Student: The target is a nucleotidyltransferase domain-containing protein from a Candidatus Woesearchaeota archaeon.

Target sequence: MVKIHNTKKEIIQLLLSHKNREFTIRNIAQNISIDYKTVHGVMQELIRNNLVHAKKIGQTVLCSINPNEFNEDIFIAELSRRENLLKNKDLSSLYSYFKDIKEPFFILLLFGSYASGKNRKGSDIDLMLITNNENTKEKIKSKIALIPWEIHLTQFNSEEFIAMLKTTEFNVGKEAFYNNIILYGIEDYYRMIQYV

Starting nanobody, numbered sequentially: EVQLVESGGGVVQPGGSLRLSCVASRILSNNTIMAWYRQTPGNQRDWLATILYGNQKVYADSVKGRFTVSRDNAKNTVYLQMNSLRPEDTALYYCRDPNDDYWGQGTLVTVSS

Modelled complex:
């Protein structure tokens, strides 16, 4: 049971970090360093529960995350992705600036190079705030002004973000959708995107 | 001062058209995000349209197909072309960068027969 639960979390973490990529089950097993038979069994459960899309091309099955489906397994994987990010001391310090914000119902995404792990010295930290509340916006901006790093904040309301996801051309909303770590508002994020 | 100035509002009949302008005192570029909003008395401001990085455009469902956002970086101006106007489009119209905290005075559009 512990091995199966850990394997499920690792699969979902991999797929959530690569929402625009398709994998064979063998590719997944190689990426997480877990035996093919164990990964195959867990993948069948994820496909059955509609958390993973599978399509067959000849003899090959290509798998990708269903980016809009949400349950406790997705929530656990998102928490783990955030916890892994916050092992970086600078990002953990940045995260702590926002923990006394009392306004409910905001989504704060880390995206760009820091979310993908491709950051270099001098990279800006890219944050996206999604909120319908001007007070939350003002408080987030106040906190960012105190942070000693270069932060690029982009702000949208939820309708705006949803509209960006529904277009066919690339935009900053899609960039953040495909490549993010959710710092705050995991459940609200998935509630917002469930019908995109 | 460093502000956004909305203009081009007025009185039009239903089915008519108007083009609103938003002149910025700062330099606009394809790296600038600008958005249009409107407000009726007693209500919060509604988002209408945004022009994103690289000139990508997104619209609220209520105005999609009727309104078009565009910009002219040489004139530091963002436009909202409003066609097929309806009485419910009557409002005070605002433009800003979504990241900004301030609002301009707006420009009033009245659609009435």
């Amino acid at each position: 049971m512990v091995k199966i639960h850990n394997t499920k979390k690792e699969i979902i973490q991999l797929l959530l970090s690569h929402k625009n990529r398709e994998f064979t089950i063998r590719n997944i097993a190689q990426n997480i360093s877990i035996d093919y038979k164990t990964v195959h069994g867990v993948m069948q459960e994820l496909i059955r529960n509609n958390l993973v899309h599978a399509k067959k091309i000849g003899q090959t099955v290509l798998c990708s995350i269903n980016p809009n489906e949400f349950n406790e397994d997705i929530f656990i994987a998102e928490l783990s992705r955030r916890e892994n990010l916050l092992k970086n001391k600078d990002l953990s310090s940045l995260y702590s600036y926002f923990k006394d914000i009392k306004e409910p119902f905001f989504i704060l995404l880390l995206f760009g190079s820091y979310a993908s792990g491709k950051n270099r010295k001098g990279s800006d930290i890219d944050l996206m705030l999604i909120t319908n509340n001007e007070n939350t916006k003002e408080k987030i901006k106040s906190k960012i002004a105190l942070i000693p790093w270069e932060i690029h904040l982009t702000q949208f309301n939820s309708e705006e973000f949803i509209a960006m996801l529904k277009t066919t051309e690339f935009n900053v909303g899609k960039e953040a959708f495909y490549n993010n770590i959710i710092l705050y508002g995991i459940e609200d994020y998935y509630r917002m995107i469930q019908y995109v | 001062e460093v502000q956004l100035v909305e203009s081009g509002g007025g009185v039009v009949q239903p089915g008519g058209s108007l083009r609103l302008s938003c002149v910025a005192s700062r330099i606009l570029s394809n790296n600038t995000i600008m958005a249009w909003y409107r407000q009726t008395p007693g209500n919060q401001r509604d988002w209408l349209a945004t022009i994103l990085y690289g000139n990508q455009k997104v619209y609220a469902d209520s105005v999609k197909g009727r309104f078009t956002v565009s910009r002219d970086n040489a004139k530091n101006t963002v436009y909202l072309q409003m066609n097929s106007l309806r009485p419910e489009d009557t409002a005070l119209y605002y433009c800003r960068d979504p990241n900004d905290d301030y609002w301009g005075q707006g420009t009033l559009v009245t659609v009435s027969s």

Tutor: All structures and binding effects here are computed, not measured.

Student: Suppose the first round introduces Pro98→Val and Asp101→Tyr into the binder's CDR3. What happens to binding?

Tutor: It is predicted to improve. Pro98 offers a backbone hydrogen bond to target Lys137, whereas Val98 packs against Thr154 and Phe156 and pairs backbone to backbone with Gln155, on a target strand. Valine has the backbone NH that proline lacks, which may help. Tyr101 gives up aspartate's salt bridge to Lys141 but lies against Lys137, Glu138 and Lys141 on a target helix. Both replacements enter the parent, the best design so far.

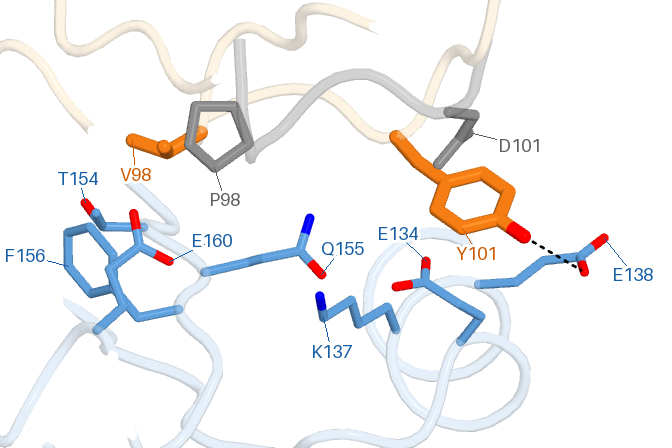
Asp101→Tyr and Pro98→Val near target Lys137, Gln155 and Phe156, with old side chains gray, new ones orange and target residues blue. Each close-up shows one of several predicted models, with close polar atoms joined by dashes; some don't hold up in repeat predictions, and the text doesn't count them.

Student: Are Thr50→Pro and Leu52→Ile, in CDR2, bad news for binding?

Tutor: Yes, very bad in the prediction, so the parent stays. Thr50 hydrogen-bonds to target Glu160, and Leu52 rests against Met164 and Asn171. The variant has no reliable pose from which to read new contacts, though proline cannot donate that hydrogen bond.

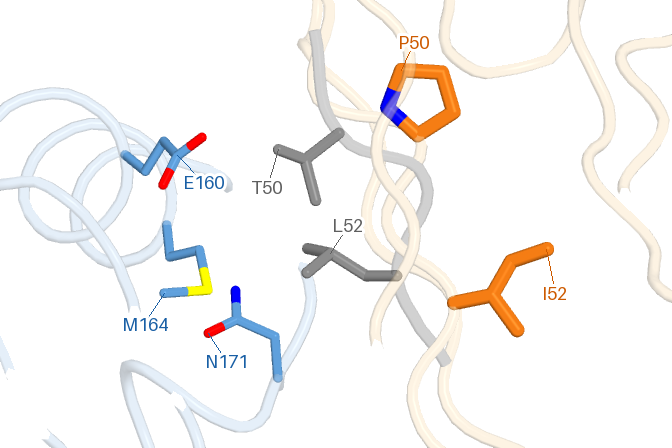
Leu52→Ile and Thr50→Pro beside target Glu160, Met164 and Asn171.

Student: Do Tyr53→Glu in CDR2 and Arg96→Ser in CDR3 make it a weaker binder?

Tutor: No, predicted binding is about the same. Tyr53's contact with target Val172 goes, as does Arg96's closeness to the like-charged Lys137, and neither new residue touches the target consistently. The loss and the relief may cancel, or both may be minor. Neither replacement is kept.

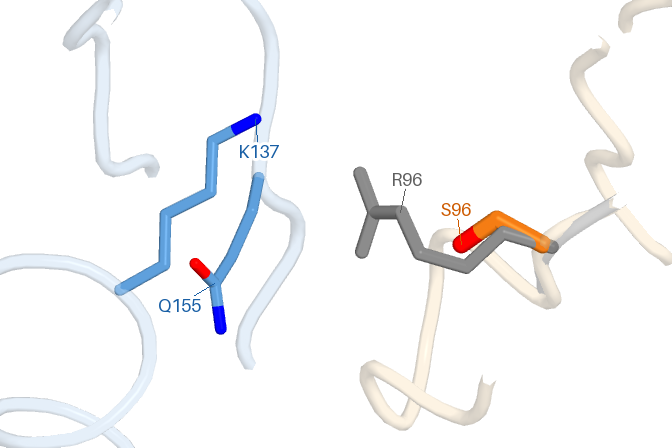
Arg96→Ser near target Lys137 and Gln155.

Student: Is the variant with Leu52→Met and Tyr101→Asp a stronger binder?

Tutor: Yes, it is modelled as stronger and becomes the parent. Met52 touches the same target residues as leucine, Met164 and Asn171. The restored Asp101 forms salt bridges with Lys137 and Lys141, although it lies near the negative Glu138, and binder Arg45 gains a salt bridge to Glu134. Charge pairing may help, but methionine's share cannot be separated out.

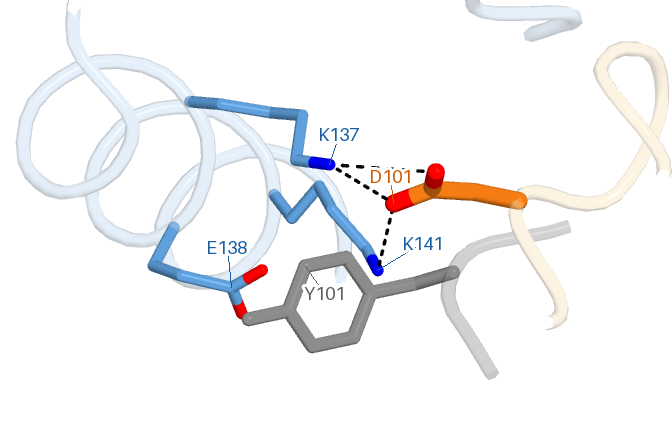
Tyr101→Asp by target Lys137, Glu138 and Lys141, with the old binder overlaid on the new pose.

Student: Gain, loss or no change from Thr50→Leu with Asp101→Gly?

Tutor: A large predicted loss, with no dependable pose, so both are dropped. Leucine lacks the hydroxyl that Thr50 offers target Glu160, and glycine has no side chain to pair with the two lysines. Either could be responsible.

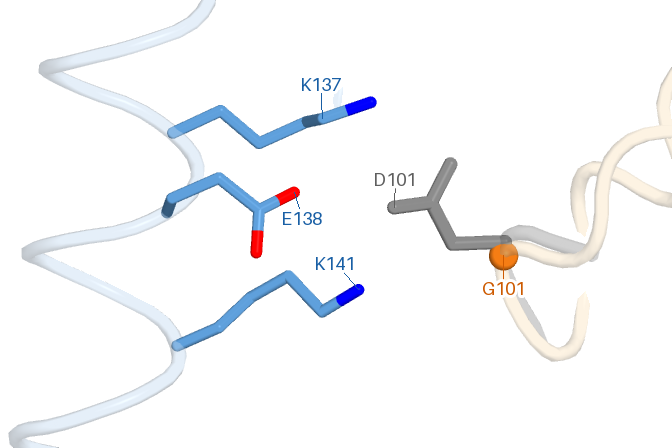
Asp101→Gly by target Lys137, Glu138 and Lys141, with the variant overlaid on the parent's pose.

Student: In short, what is the expected effect of Ala35→Asn, in CDR1, with Thr50→Leu?

Tutor: They are expected to diminish binding sharply, and the parent stands. Ala35 only grazes target Glu160, so the larger asparagine might crowd it, while leucine again removes Thr50's hydrogen bond. With the pose uncertain, both explanations are inferences.

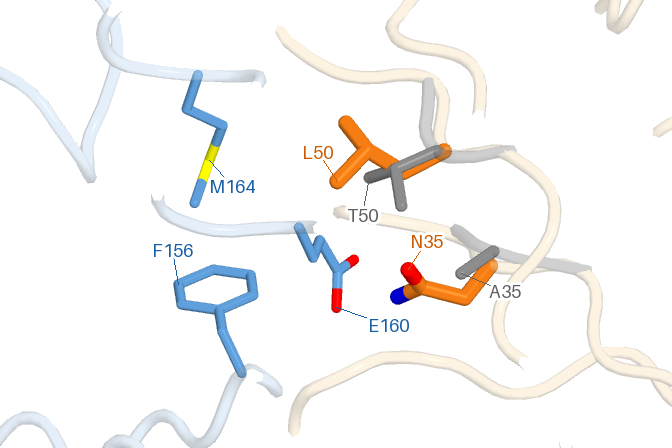
Thr50→Leu and Ala35→Asn near target Phe156, Glu160 and Met164, with the variant overlaid on the parent's pose.

Student: Suppose Thr50→Asn and Asp101→Gln go in. What happens?

Tutor: Binding would probably weaken greatly, and neither is kept. No convincing pose emerges. Glutamine lacks the charge for Asp101's salt bridges. Asparagine can donate hydrogen bonds, but may not match threonine's fit against target Glu160. Every replacement of Thr50 has fared badly, though always alongside another change.

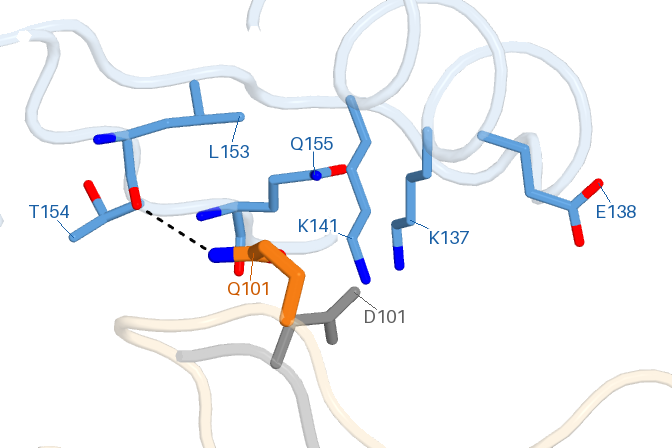
Asp101→Gln near target Lys137, Lys141 and Gln155.

Student: Are Arg96→Gln and Asp101→Glu bad news?

Tutor: Yes, predicted binding falls steeply, leaving the parent unchanged. In this parent, Arg96 hydrogen-bonds to both the backbone and side chain of target Gln155, so it may matter more than before. Glutamate keeps Asp101's charge but reaches farther, perhaps fitting the lysines less well. The pose is too uncertain to tell.

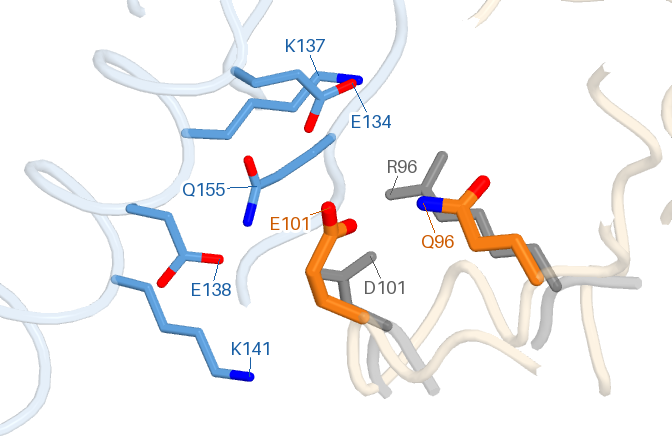
Asp101→Glu and Arg96→Gln near target Lys137, Lys141 and Gln155.

Student: Do Tyr53→Arg and Asp101→Leu weaken the binder?

Tutor: No, they are predicted to strengthen it, and both join the parent. Position 53 has no lasting target contact before or after. Leu101 trades the salt bridges for packing against Lys137, Lys141, Leu153 and Gln155, spanning helix and strand. Lysine's long hydrocarbon stem can suit a nonpolar neighbor, and leucine brings no negative charge near Glu138. Binder Ile33 also gains contact with Val172. Leucine is the more plausible cause, but it is not tested alone.

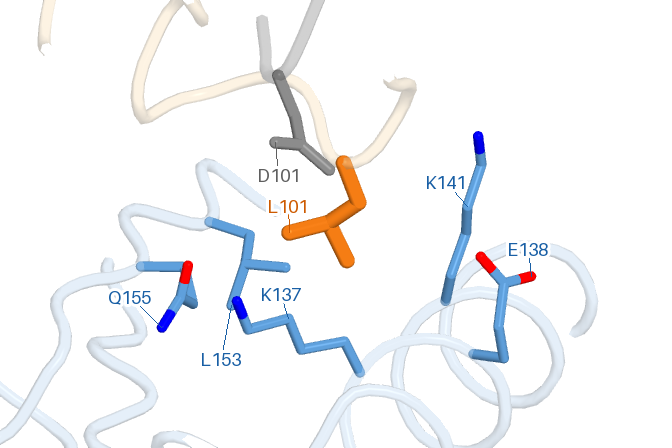
Asp101→Leu among target Lys137, Lys141, Leu153 and Gln155.

Student: Is the variant with Gln56→His, in CDR2, and Leu101→Glu stronger?

Tutor: No, it is predicted to be much weaker and is set aside, with no trustworthy pose. Gln56 hydrogen-bonds to a target loop, at Thr167, Asn171 and the backbone of Phe170, a network that a rigid histidine ring may not reproduce. Glutamate also puts a charge where leucine meets the nonpolar Leu153.

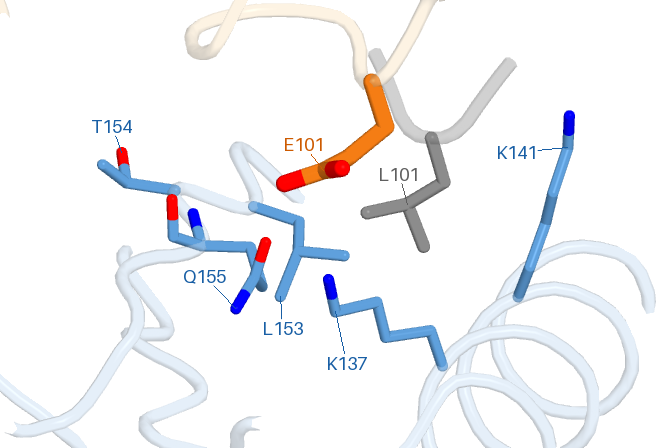
Leu101→Glu by target Lys137, Lys141 and Leu153, with the variant overlaid on the parent's pose.

Student: Gain, loss or no change from Val98→Met and Asn99→Ser, both in CDR3?

Tutor: A large computed loss, so the parent stays. Met98 retains valine's backbone pairing with target Gln155 and its contact with Phe156. Ser99, however, loses asparagine's hydrogen bonds to Thr154 and the Leu153 backbone, making only a backbone bond to Lys141. Serine may be too short to hold the strand, though methionine could contribute too.

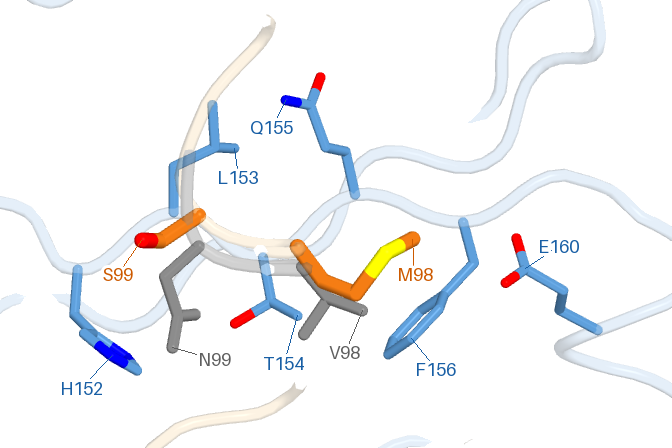
Val98→Met and Asn99→Ser along target His152 to Phe156.

Student: What is the expected effect of Val98→Asn with Asn99→Gln?

Tutor: Little or none is expected, and they are not carried forward. Asn98 preserves the backbone pairing and the Phe156 contact, adding hydrogen bonds to target Glu160 and the Gln155 backbone. Gln99 gives up asparagine's bonds but hydrogen-bonds to His152 and leans on Thr154. A neutral amide there seems able to keep hold of the strand.

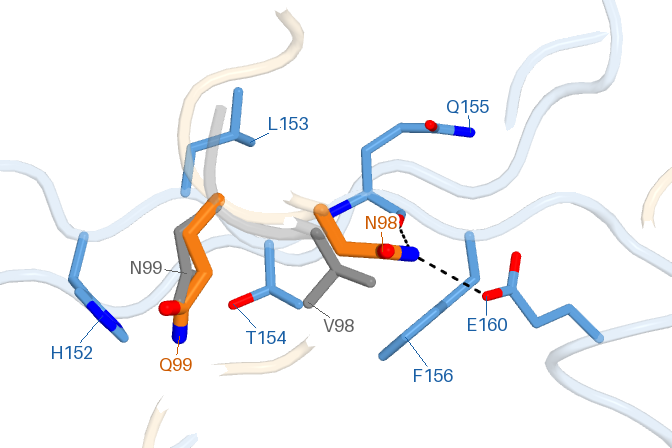
Val98→Asn and Asn99→Gln near target His152, Gln155, Phe156 and Glu160.

Student: Suppose Arg96→Lys and Leu101→Tyr are introduced. What follows?

Tutor: Binding would likely weaken a great deal, so both are discarded. Lys96 remains near the like-charged target Lys137 without arginine's hydrogen bonds to Gln155. Tyr101 lies along the helix and bonds to Glu134, but loses leucine's contacts with Leu153 and Gln155. Tyrosine was part of an earlier improvement, so the cost may be both residues leaving the strand together.

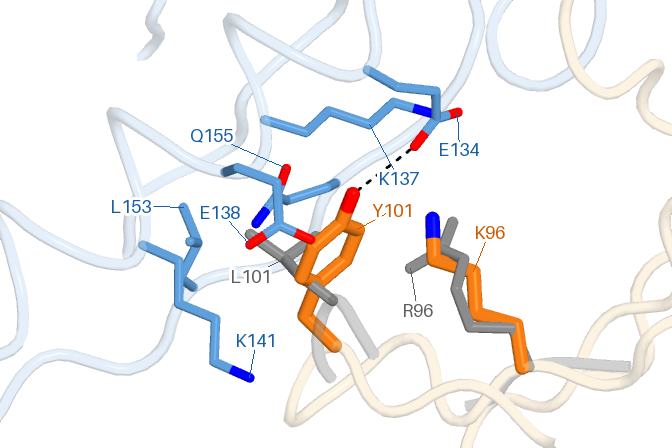
Leu101→Tyr and Arg96→Lys near target Glu134, Lys137, Leu153 and Gln155.

Student: Are Ile33→Ser, in CDR1, and Asn99→Asp bad news?

Tutor: Yes, the predicted drop is large, and the parent is retained. Ser33 loses isoleucine's nonpolar contact with target Val172. Asp99 exchanges the bonds to Leu153 and Thr154 for ones to Lys141 and the Gln155 backbone, and the binder shifts position. Aspartate lacks asparagine's side-chain hydrogen-bond donor, which may matter as much as the lost packing.

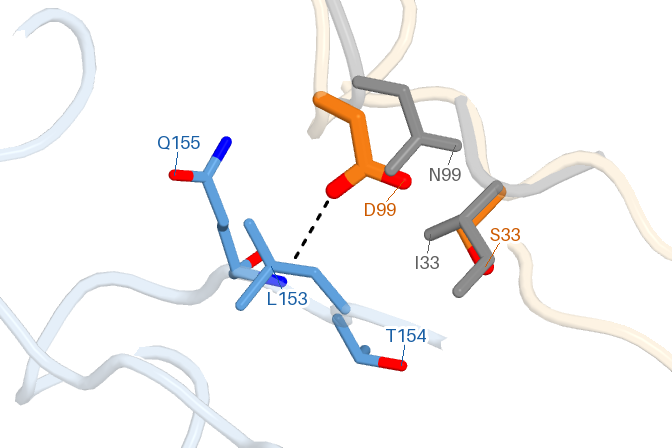
Asn99→Asp and Ile33→Ser, with target Leu153, Thr154 and Gln155 drawn and the old binder overlaid on the new pose.

Student: Do Val58→Thr, in CDR2, and Arg96→Ser make it weaker?

Tutor: Yes, far weaker by prediction, with no settled pose, so neither is adopted. Threonine brings a hydroxyl to where Val58 meets the nonpolar target residues Ala163 and Met164. Ser96 was tolerated earlier, but in that parent Arg96 had no hydrogen bonds to Gln155 to lose. Either replacement could explain the drop.

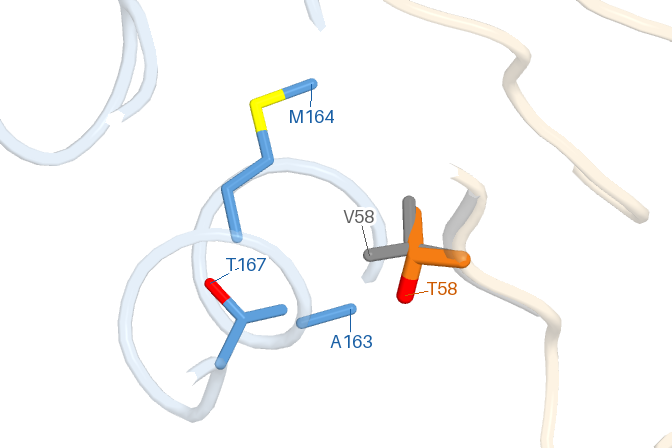
Val58→Thr near target Ala163, Met164 and Thr167, with the variant overlaid on the parent's pose.

Student: Which design comes out best overall?

Tutor: The ninth round's, which differs from the start by Leu52→Met, Tyr53→Arg, Pro98→Val and Asp101→Leu. It has a confidently modelled interface and is predicted to bind far better than the starting nanobody.

Final sequence: EVQLVESGGGVVQPGGSLRLSCVASRILSNNTIMAWYRQTPGNQRDWLATIMRGNQKVYADSVKGRFTVSRDNAKNTVYLQMNSLRPEDTALYYCRDVNDLYWGQGTLVTVSS

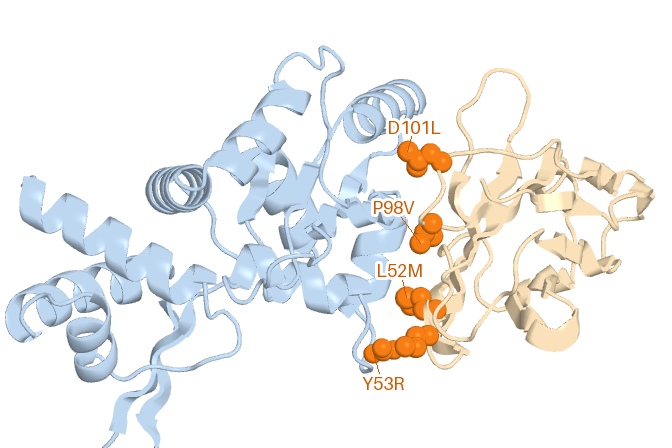
The whole final complex, with the target pale blue, the binder pale orange and side chains that differ from the start as orange spheres.

Student: What does this target want from a binder?

Tutor: The predictions favor a CDR3 that holds the target strand from Leu153 to Phe156. That means valine or asparagine at binder position 98, pairing with the Gln155 backbone, a neutral amide at 99, and Arg96 bonding to Gln155. Leu101 links that strand to the stems of Lys137 and Lys141, while binder Tyr102 and Trp103 rest on the same helix.

Around target Glu160, they favor hydrogen bonds from binder Thr50 and the framework's Trp47. Nonpolar side chains suit the neighboring surface, with binder Met52 and Val58 on Met164 and Ile33 on Val172, while binder Gln56 supplies hydrogen bonds to the loop from Thr167 to Asn171. Position 53 appears tolerant.

Because replacements come in pairs, the warnings are inferences. The predictions argue against replacing Thr50 or Gln56, removing Arg96 once it bonds to Gln155, and placing serine or aspartate at 99, glutamate at 101, or small polar residues at 33 and 58.